# Shaping a nanobody against ketohydroxyglutarate aldolase

The target is ketohydroxyglutarate aldolase, possibly a single domain of it.

Target sequence: MISDRIERSPGEKIRVIISIREGVALDDVRDELTRMGLGIENMIPGPIQVITGSVSVKDISRLADVRDVEKIEYDGMVYAL

The site on the target spans a helical face (V57, I60, S61, A64), strands (I14, V16 and E70 through Y74) and loop residues (M1, I2, E7, R8, V69). The binder is a nanobody, numbered sequentially along its chain rather than by an antibody scheme.

Starting design: QVQLVESGGGLVQAGGSLRLSCAVSGRTSSVNAVGWFRQAPGKEREFVAGIILDIGLTYVADSAKGRFTISRDNAKNSVYLQMDSLKPEDTALYYCAASLDEDLLRPSPEEDYDYWGQGTQVTVSS

A model of the two together, with the target as the first chain:
Amino acid sequence: MISDRIERSPGEKIRVIISIREGVALDDVRDELTRMGLGIENMIPGPIQVITGSVSVKDISRLADVRDVEKIEYDGMVYAL
Amino acid sequence: QVQLVESGGGLVQAGGSLRLSCAVSGRTSSVNAVGWFRQAPGKEREFVAGIILDIGLTYVADSAKGRFTISRDNAKNSVYLQMDSLKPEDTALYYCAASLDEDLLRPSPEEDYDYWGQGTQVTVSS
Repeated sequence: MISDRIERSPGEKIRVIISIREGVALDDVRDELTRMGLGIENMIPGPIQVITGSVSVKDISRLADVRDVEKIEYDGMVYAL
Repeated sequence: QVQLVESGGGLVQAGGSLRLSCAVSGRTSSVNAVGWFRQAPGKEREFVAGIILDIGLTYVADSAKGRFTISRDNAKNSVYLQMDSLKPEDTALYYCAASLDEDLLRPSPEEDYDYWGQGTQVTVSS
């Protein structure tokens, strides 16, 4: 389990996909997420609302305090740059 | 294939402490989170505590907050539940479970856990 994995440092940036409650204004949630440390990449409105971006490991728990965030996942995409 | 084996359960008086262990084996690098659940007779299984292995972030259910602590030991492929200030209401069969789901911040419903242990009995006498 853990002995073979590389643990992430608190300052390490990871890319995340954040699911937002349906019907909520994405701009308002984006502003709060940015205040909590999220570097925004994309915003996708629709029945399944999503904001993607990067965040330091130490700040991930702060994103959970933002109202209307339903889920935060690793962005499994190949690193883009 | 991931296997989980719980240990450390037993009989203890109210106010006492127990430490449960969850030994994880198999394809352990695929596991994102480990959670502890419990089920008392006649009740639904409920979440107790969980940990996101890569980042060390923990969650504890309100009923256990302040009394139970979840931790991990990478060298031993183990996750622990330290249970202090035990109450008769904590009597239950305790399970550890592993999730491969990449959700980082919230305890998942039990349906999102992919592998389960057999359980270890905790009995708290009054």

Every structure and outcome here is a model's prediction, and none is a laboratory measurement. The starting design has no reliable placement on the target, and each round mutates the best design so far.

## The helical face and the strand edge

The first round brings I55L in CDR2 with S108L and P109R in CDR3. Carrying these, the binder is predicted to bind better than the starting design. A pose emerges in which its L55 rests against target V57 and its L108 grazes A64. The binder's R109 lands near target K71, a pairing of like charges that is hardly an obvious asset. The hydrophobic contacts may help, but we cannot divide the credit, and all three mutations carry forward.

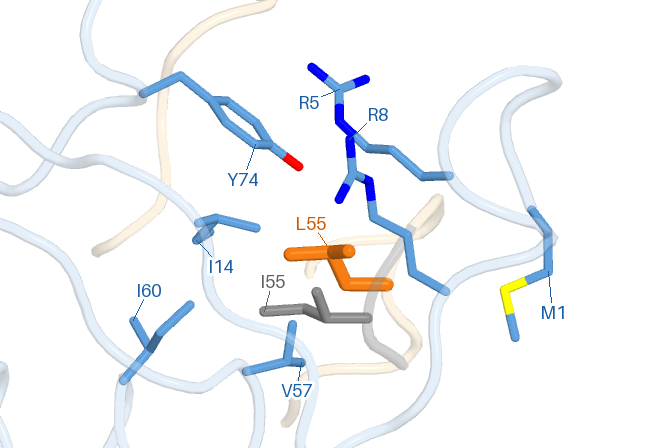
I55L near target R8, V57 and Y74, with the old side chain in gray, the new one in orange and target residues in blue. Dashes in these pictures mark polar contacts in a single prediction; some don't hold up in repeat predictions, and the text doesn't count them.

Next, Y59F in CDR2 with L100A in CDR3 is likely a large benefit to binding, relative to the best design so far. The contacts do not explain it. The binder's ring at 59 lies against target S61 and A64 with or without its hydroxyl, and position 100 has no consistent partner as leucine or alanine. An effect on the shape of CDR3 is conceivable. Both mutations stay.

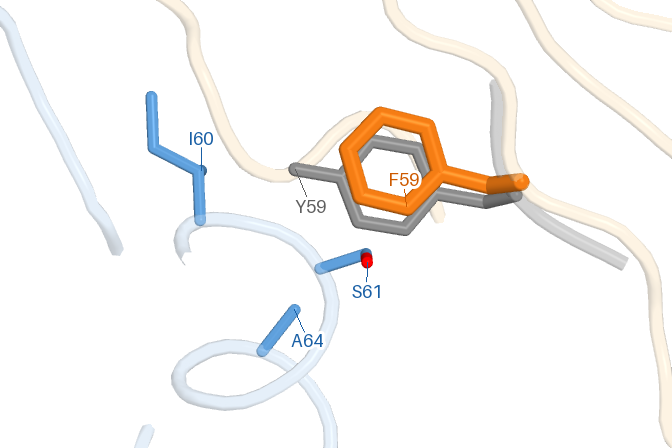
Y59F beside target I60, S61 and A64.

With D103S in CDR3, predicted binding holds about steady. Either residue pairs its backbone with that of target Y74. Serine adds a hydrogen bond to target E73, and the binder's N74 picks up target I2, to no net advantage. The main chain may be what counts here, and the design keeps D103.

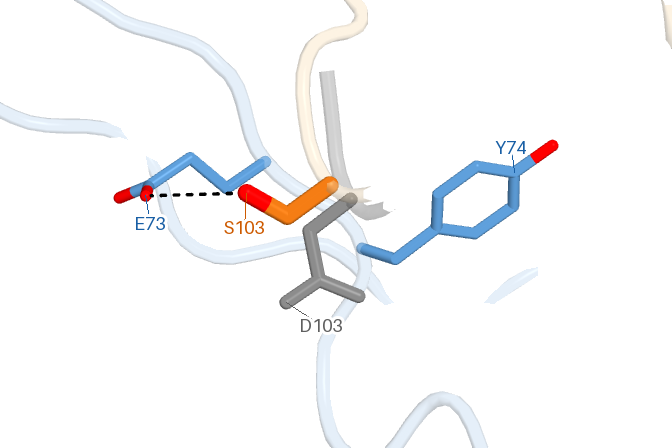
D103S next to target E73 and Y74.

Carrying L105M and R106E in CDR3, the binder is predicted to bind less well. Its L105 had nestled among target I60, I72, E73 and Y74 while pairing backbones with I72. Its R106 had lain across A64, V69, E70 and I72, hydrogen bonding to the main chain of A64 and E70.

The variant docks differently, with M105 against target I6, R8 and V57, and E106 in a salt bridge with R5. These contacts apparently do not make up for leaving the strand, and neither mutation is kept.

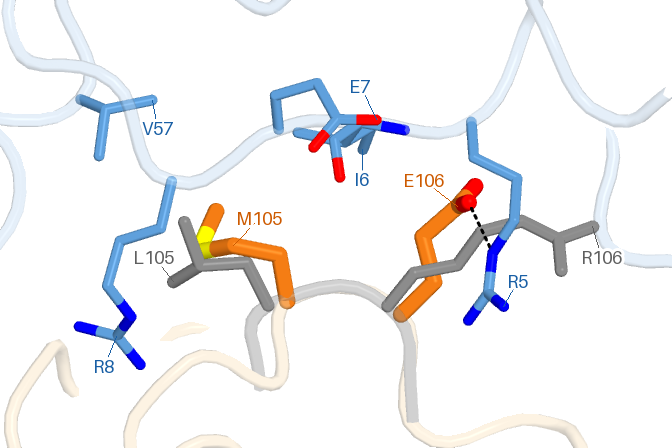
R106E and L105M near target R5, I6, R8 and V57, with the old binder laid onto the new pose.

The combination of V31I in CDR1, F59Y and R106I is likely very detrimental to binding. The model can no longer place the nanobody with confidence. Before, its V31 brushed target I2, F59 met the helix and R106 reached backbone atoms that an isoleucine side chain cannot hydrogen bond to. That loss could matter, though no one mutation can be blamed, and the set is dropped.

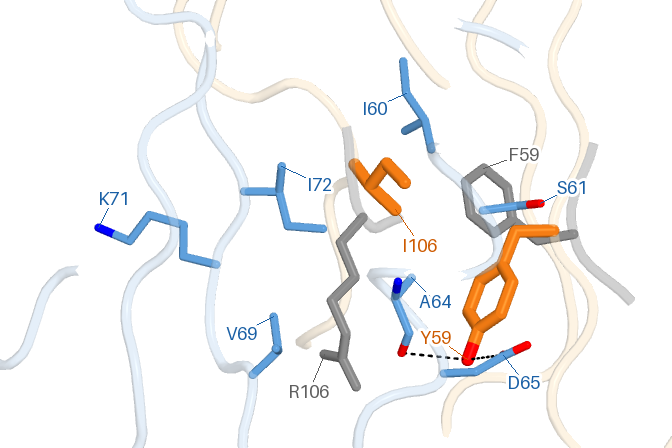
R106I and F59Y with target S61, A64, V69 and I72.

With E102T and R106G in CDR3, predicted binding improves. The binder's residue 102 only skims target Y74 in either form. Glycine at 106 gives up all of arginine's side-chain contacts and instead pairs its backbone with target I72.

Nearby, binder D54 gains contact with target Y74, L104 with K71 and P107 with A64, while F59 slips off A64. Glycine's flexibility may let the loop settle along the strand, although shedding the charge at 102 could also contribute. The pair joins the best design so far.

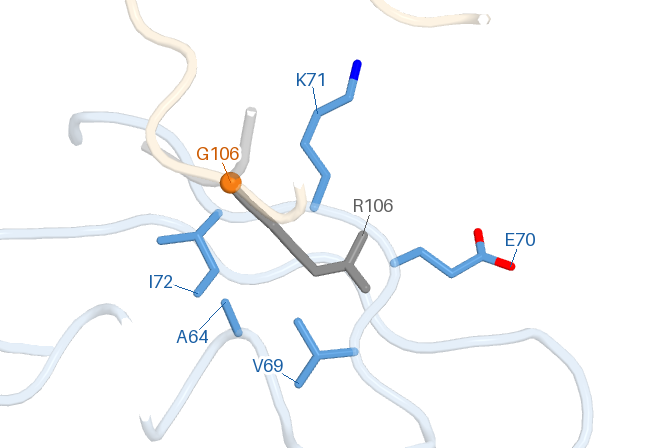
R106G alongside target A64, V69, E70, K71 and I72.

## CDR1 and CDR2, from the helix to Y74

Carrying F59Y alone, the binder is improved in predicted binding. Its F59 was touching only target S61, whereas tyrosine reaches A64 too. Binder N77 loses a hydrogen bond to the backbone of target M1, and P107 loses touch with K71, but the broader coverage of the helix seems to outweigh this. Tyrosine stays. Its return hints that L100A drove the earlier gain, though the surrounding sequence has since changed.

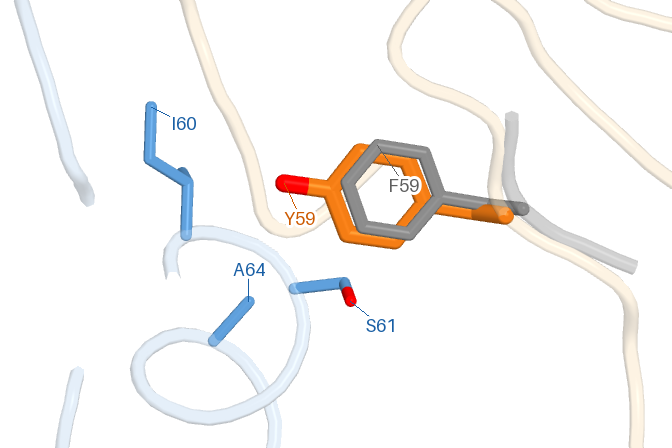
F59Y against target I60, S61 and A64.

V31F is likely about neutral for binding. The binder's valine sits against target I2, while the larger phenylalanine only just reaches M1. This edge of the site seems to offer no pocket that rewards a ring, so V31 remains.

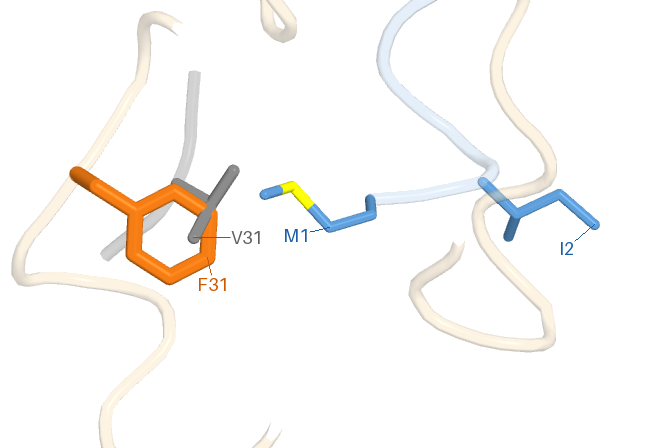
V31F near target M1 and I2.

With L55W and G106N, predicted binding weakens. Tryptophan keeps leucine's contacts with target R8, V57 and Y74 and adds I14. Asparagine replaces glycine's backbone pairing with hydrogen bonds to the main chain of target E70 and I72, and leans on K71 and I72.

The pose shifts, bringing binder R109 against target E70 and near the like charge of K71, which D112 also meets. Meanwhile binder L53 leaves target I2, D54 loses its hydrogen bond to Y74 and D103 stops pressing against that residue. The added bulk seems to cost more around Y74 than it earns elsewhere, and both mutations are discarded.

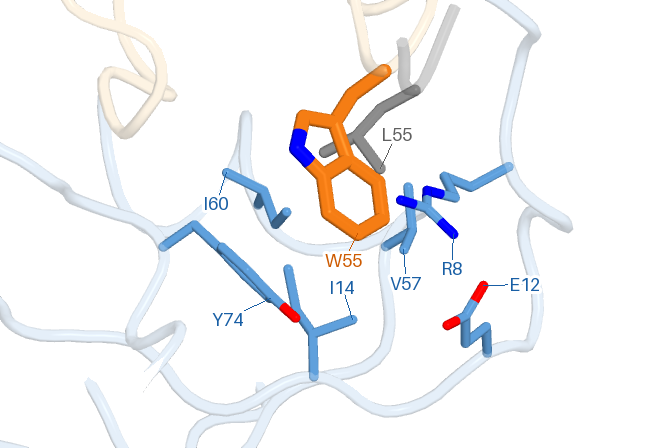
L55W among target R8, I14, V57 and Y74.

Carrying D54S in CDR2, the binder is predicted to bind far less well. Its aspartate both hydrogen bonds to target Y74 and sits against it, while the shorter, uncharged serine finds no lasting partner. The pose shifts, separating binder L53 from target I2 and L104 from K71, and loosening D103's contact with Y74. Since this mutation comes alone, it is good evidence that D54 helps position both loops. The aspartate stays.

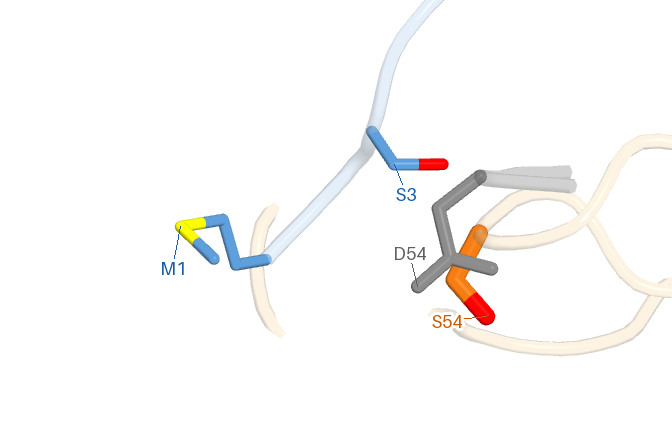
D54S near target M1 and S3, with the old binder laid onto the new pose.

## Where CDR2 and CDR3 meet the strand

D103T with P107R, both in CDR3, is likely to harm binding greatly. No dependable pose remains. The binder's D103 had paired backbones with target Y74 and leaned against it, and P107 had rested on A64. Serine was tolerated at 103 earlier, so losing the charge is an unlikely explanation by itself. Threonine's branching or the loss of proline's rigidity might disturb the loop, and neither mutation is retained.

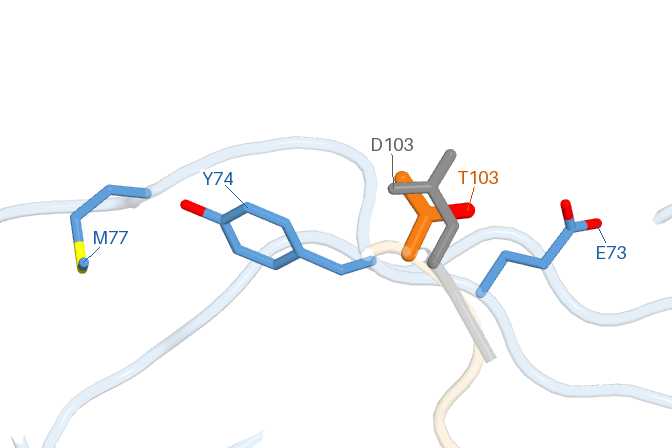
D103T beside target E73, Y74 and M77.

With D54Y and L57Y in CDR2 and L105F in CDR3, predicted binding weakens sharply. The model finds no convincing way to dock this variant. Rings replace the binder's hydrogen-bonding aspartate at target Y74, its leucine on I60 and its leucine between helix and strand. Crowding is plausible, but losing D54 might be enough, given the serine result. All three are set aside.

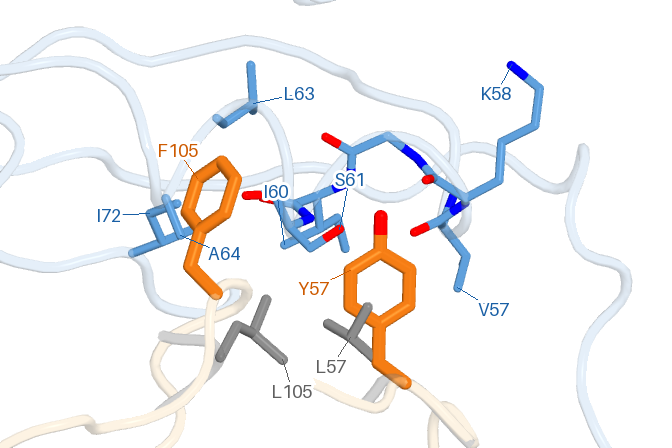
L105F and L57Y near target V57, I60, A64 and I72, with the variant laid onto the earlier design's pose.

Carrying L55F and T102H, the binder is impaired in predicted binding. Phenylalanine keeps target R8 and Y74 but exchanges V57 for I14, and histidine brushes S3 where threonine brushed Y74. Binder L53 also meets target S3, and L57 meets V57.

The binder's D54 now hydrogen bonds to target S3 instead of Y74, and D103 no longer leans on Y74. As in the tryptophan variant, a ring at 55 accompanies a looser hold on that tyrosine, though neither ring is tested alone. L55 and T102 remain.

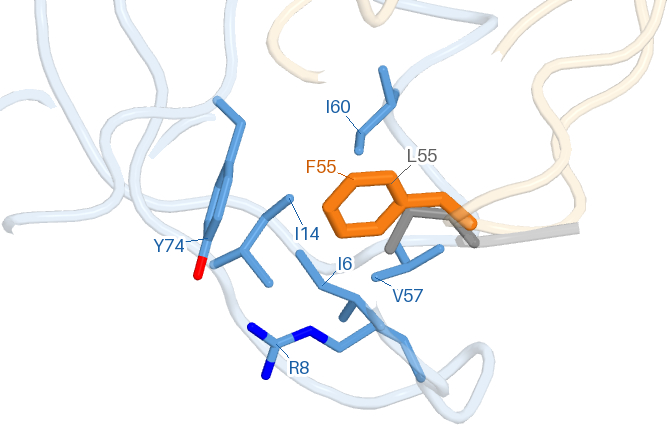
L55F among target R8, I14, V57 and Y74.

V31E together with G106W is likely a major detriment to binding. Glutamate puts a charge beside hydrophobic target I2 and makes only glancing contact with it. Tryptophan preserves the backbone pairing with target I72 and spreads over A64, V69, K71 and I72, but binder L105 loses I60 and P107 loses A64. The ring may be levering the loop off the helix, and the glutamate may add its own cost. Neither is kept.

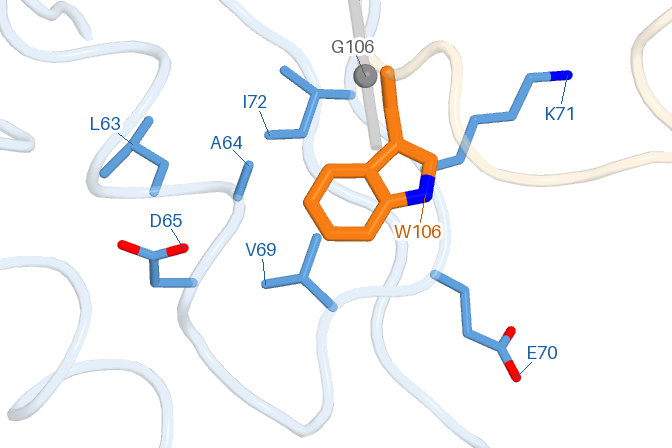
G106W over target A64, V69, K71 and I72.

## Charges around the site

With V31A, D54N and D101W, spread over all three CDRs, predicted binding falls steeply. The nanobody again lacks a trustworthy pose. Alanine offers target I2 less surface than valine did, and asparagine turns one oxygen of the carboxylate at target Y74 into a hydrogen bond donor group. Tryptophan removes the binder's acidic D101 from beside acidic target E73, but any relief is masked by added bulk or the other mutations. The set is dropped.

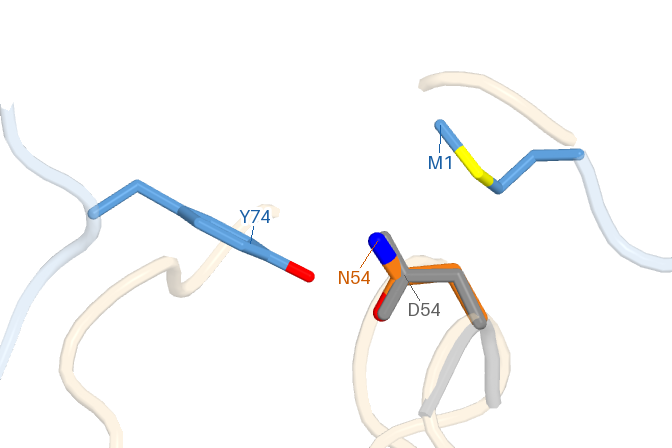
D54N near target M1 and Y74, with the variant laid onto the earlier design's pose.

Carrying D112K in CDR3, the binder is predicted to bind much more weakly. Its aspartate makes only fleeting contact with target K71, yet with lysine the nanobody takes a different pose and position 112 has no regular partner. So light a contact hardly explains the loss. Repulsion from K71 or a change in the loop's own fold could, and D112 stays.

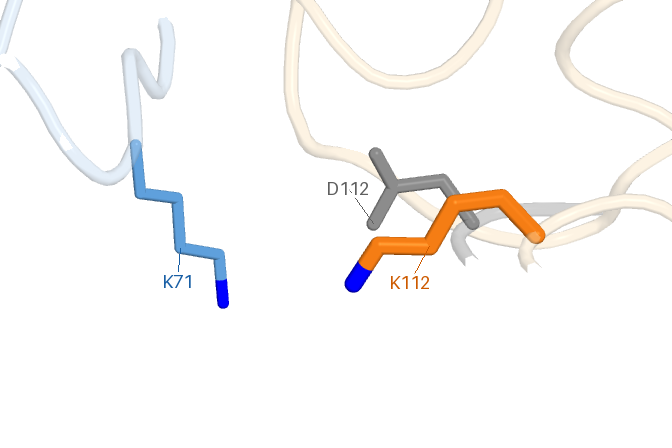
D112K and target K71.

L55Y, D103N and L105F together are likely very damaging to binding. The model cannot settle on a complex. All three binder positions had touched target Y74, with L55 also on R8 and V57, and D103 and L105 pairing backbones with the strand. Larger side chains at 55 and 105 may overfill this region, although the asparagine cannot be cleared. None carries forward.

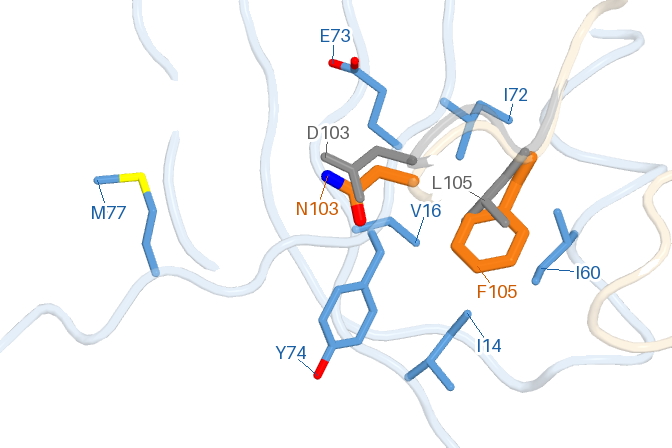
L105F and D103N near target I60, I72, E73 and Y74.

## The interface as a whole

The best design overall comes from the round that restores Y59. It carries I55L, L100A, E102T, R106G, S108L and P109R, has a confidently modelled interface and is predicted to bind far better than the start.

Final design: QVQLVESGGGLVQAGGSLRLSCAVSGRTSSVNAVGWFRQAPGKEREFVAGIILDLGLTYVADSAKGRFTISRDNAKNSVYLQMDSLKPEDTALYYCAASADTDLLGPLREEDYDYWGQGTQVTVSS

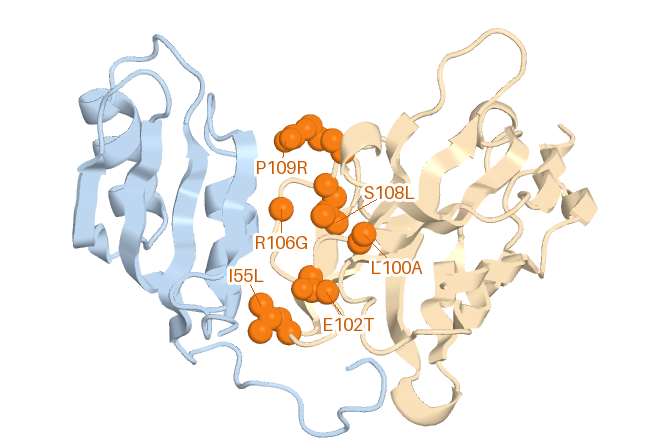
The final complex, with the target in pale blue, the binder in pale orange and side chains that differ from the start as orange spheres.

The predictions favor a CDR3 that runs along the target's strand, with binder D103 pairing backbones with Y74, and L105 and G106 with I72. Position 103 accepts aspartate or, in an earlier background, serine. Leucine suits 105, where it bridges to target I60, and flexible glycine appears to suit 106. On either side, binder L104 rests on target K71 and P107 on A64, while R109 hydrogen bonds to the backbone of E70.

In CDR2, they favor aspartate at 54 for target Y74, leucine at 55 for R8, V57 and Y74, leucine at 57 for I60, and tyrosine at 59 for S61 and A64. At the margin, binder V31, L53 and N77 cover target I2, and framework R72 forms a salt bridge with target E7.

The clearest things to avoid, by these predictions, are serine at binder position 54 and lysine at 112. Rings at 55, 105 and 106 also look unfavorable, though they were only tried alongside other mutations. Extra contacts are not expected to help when they cost the hold on the target's Y74 or its helix.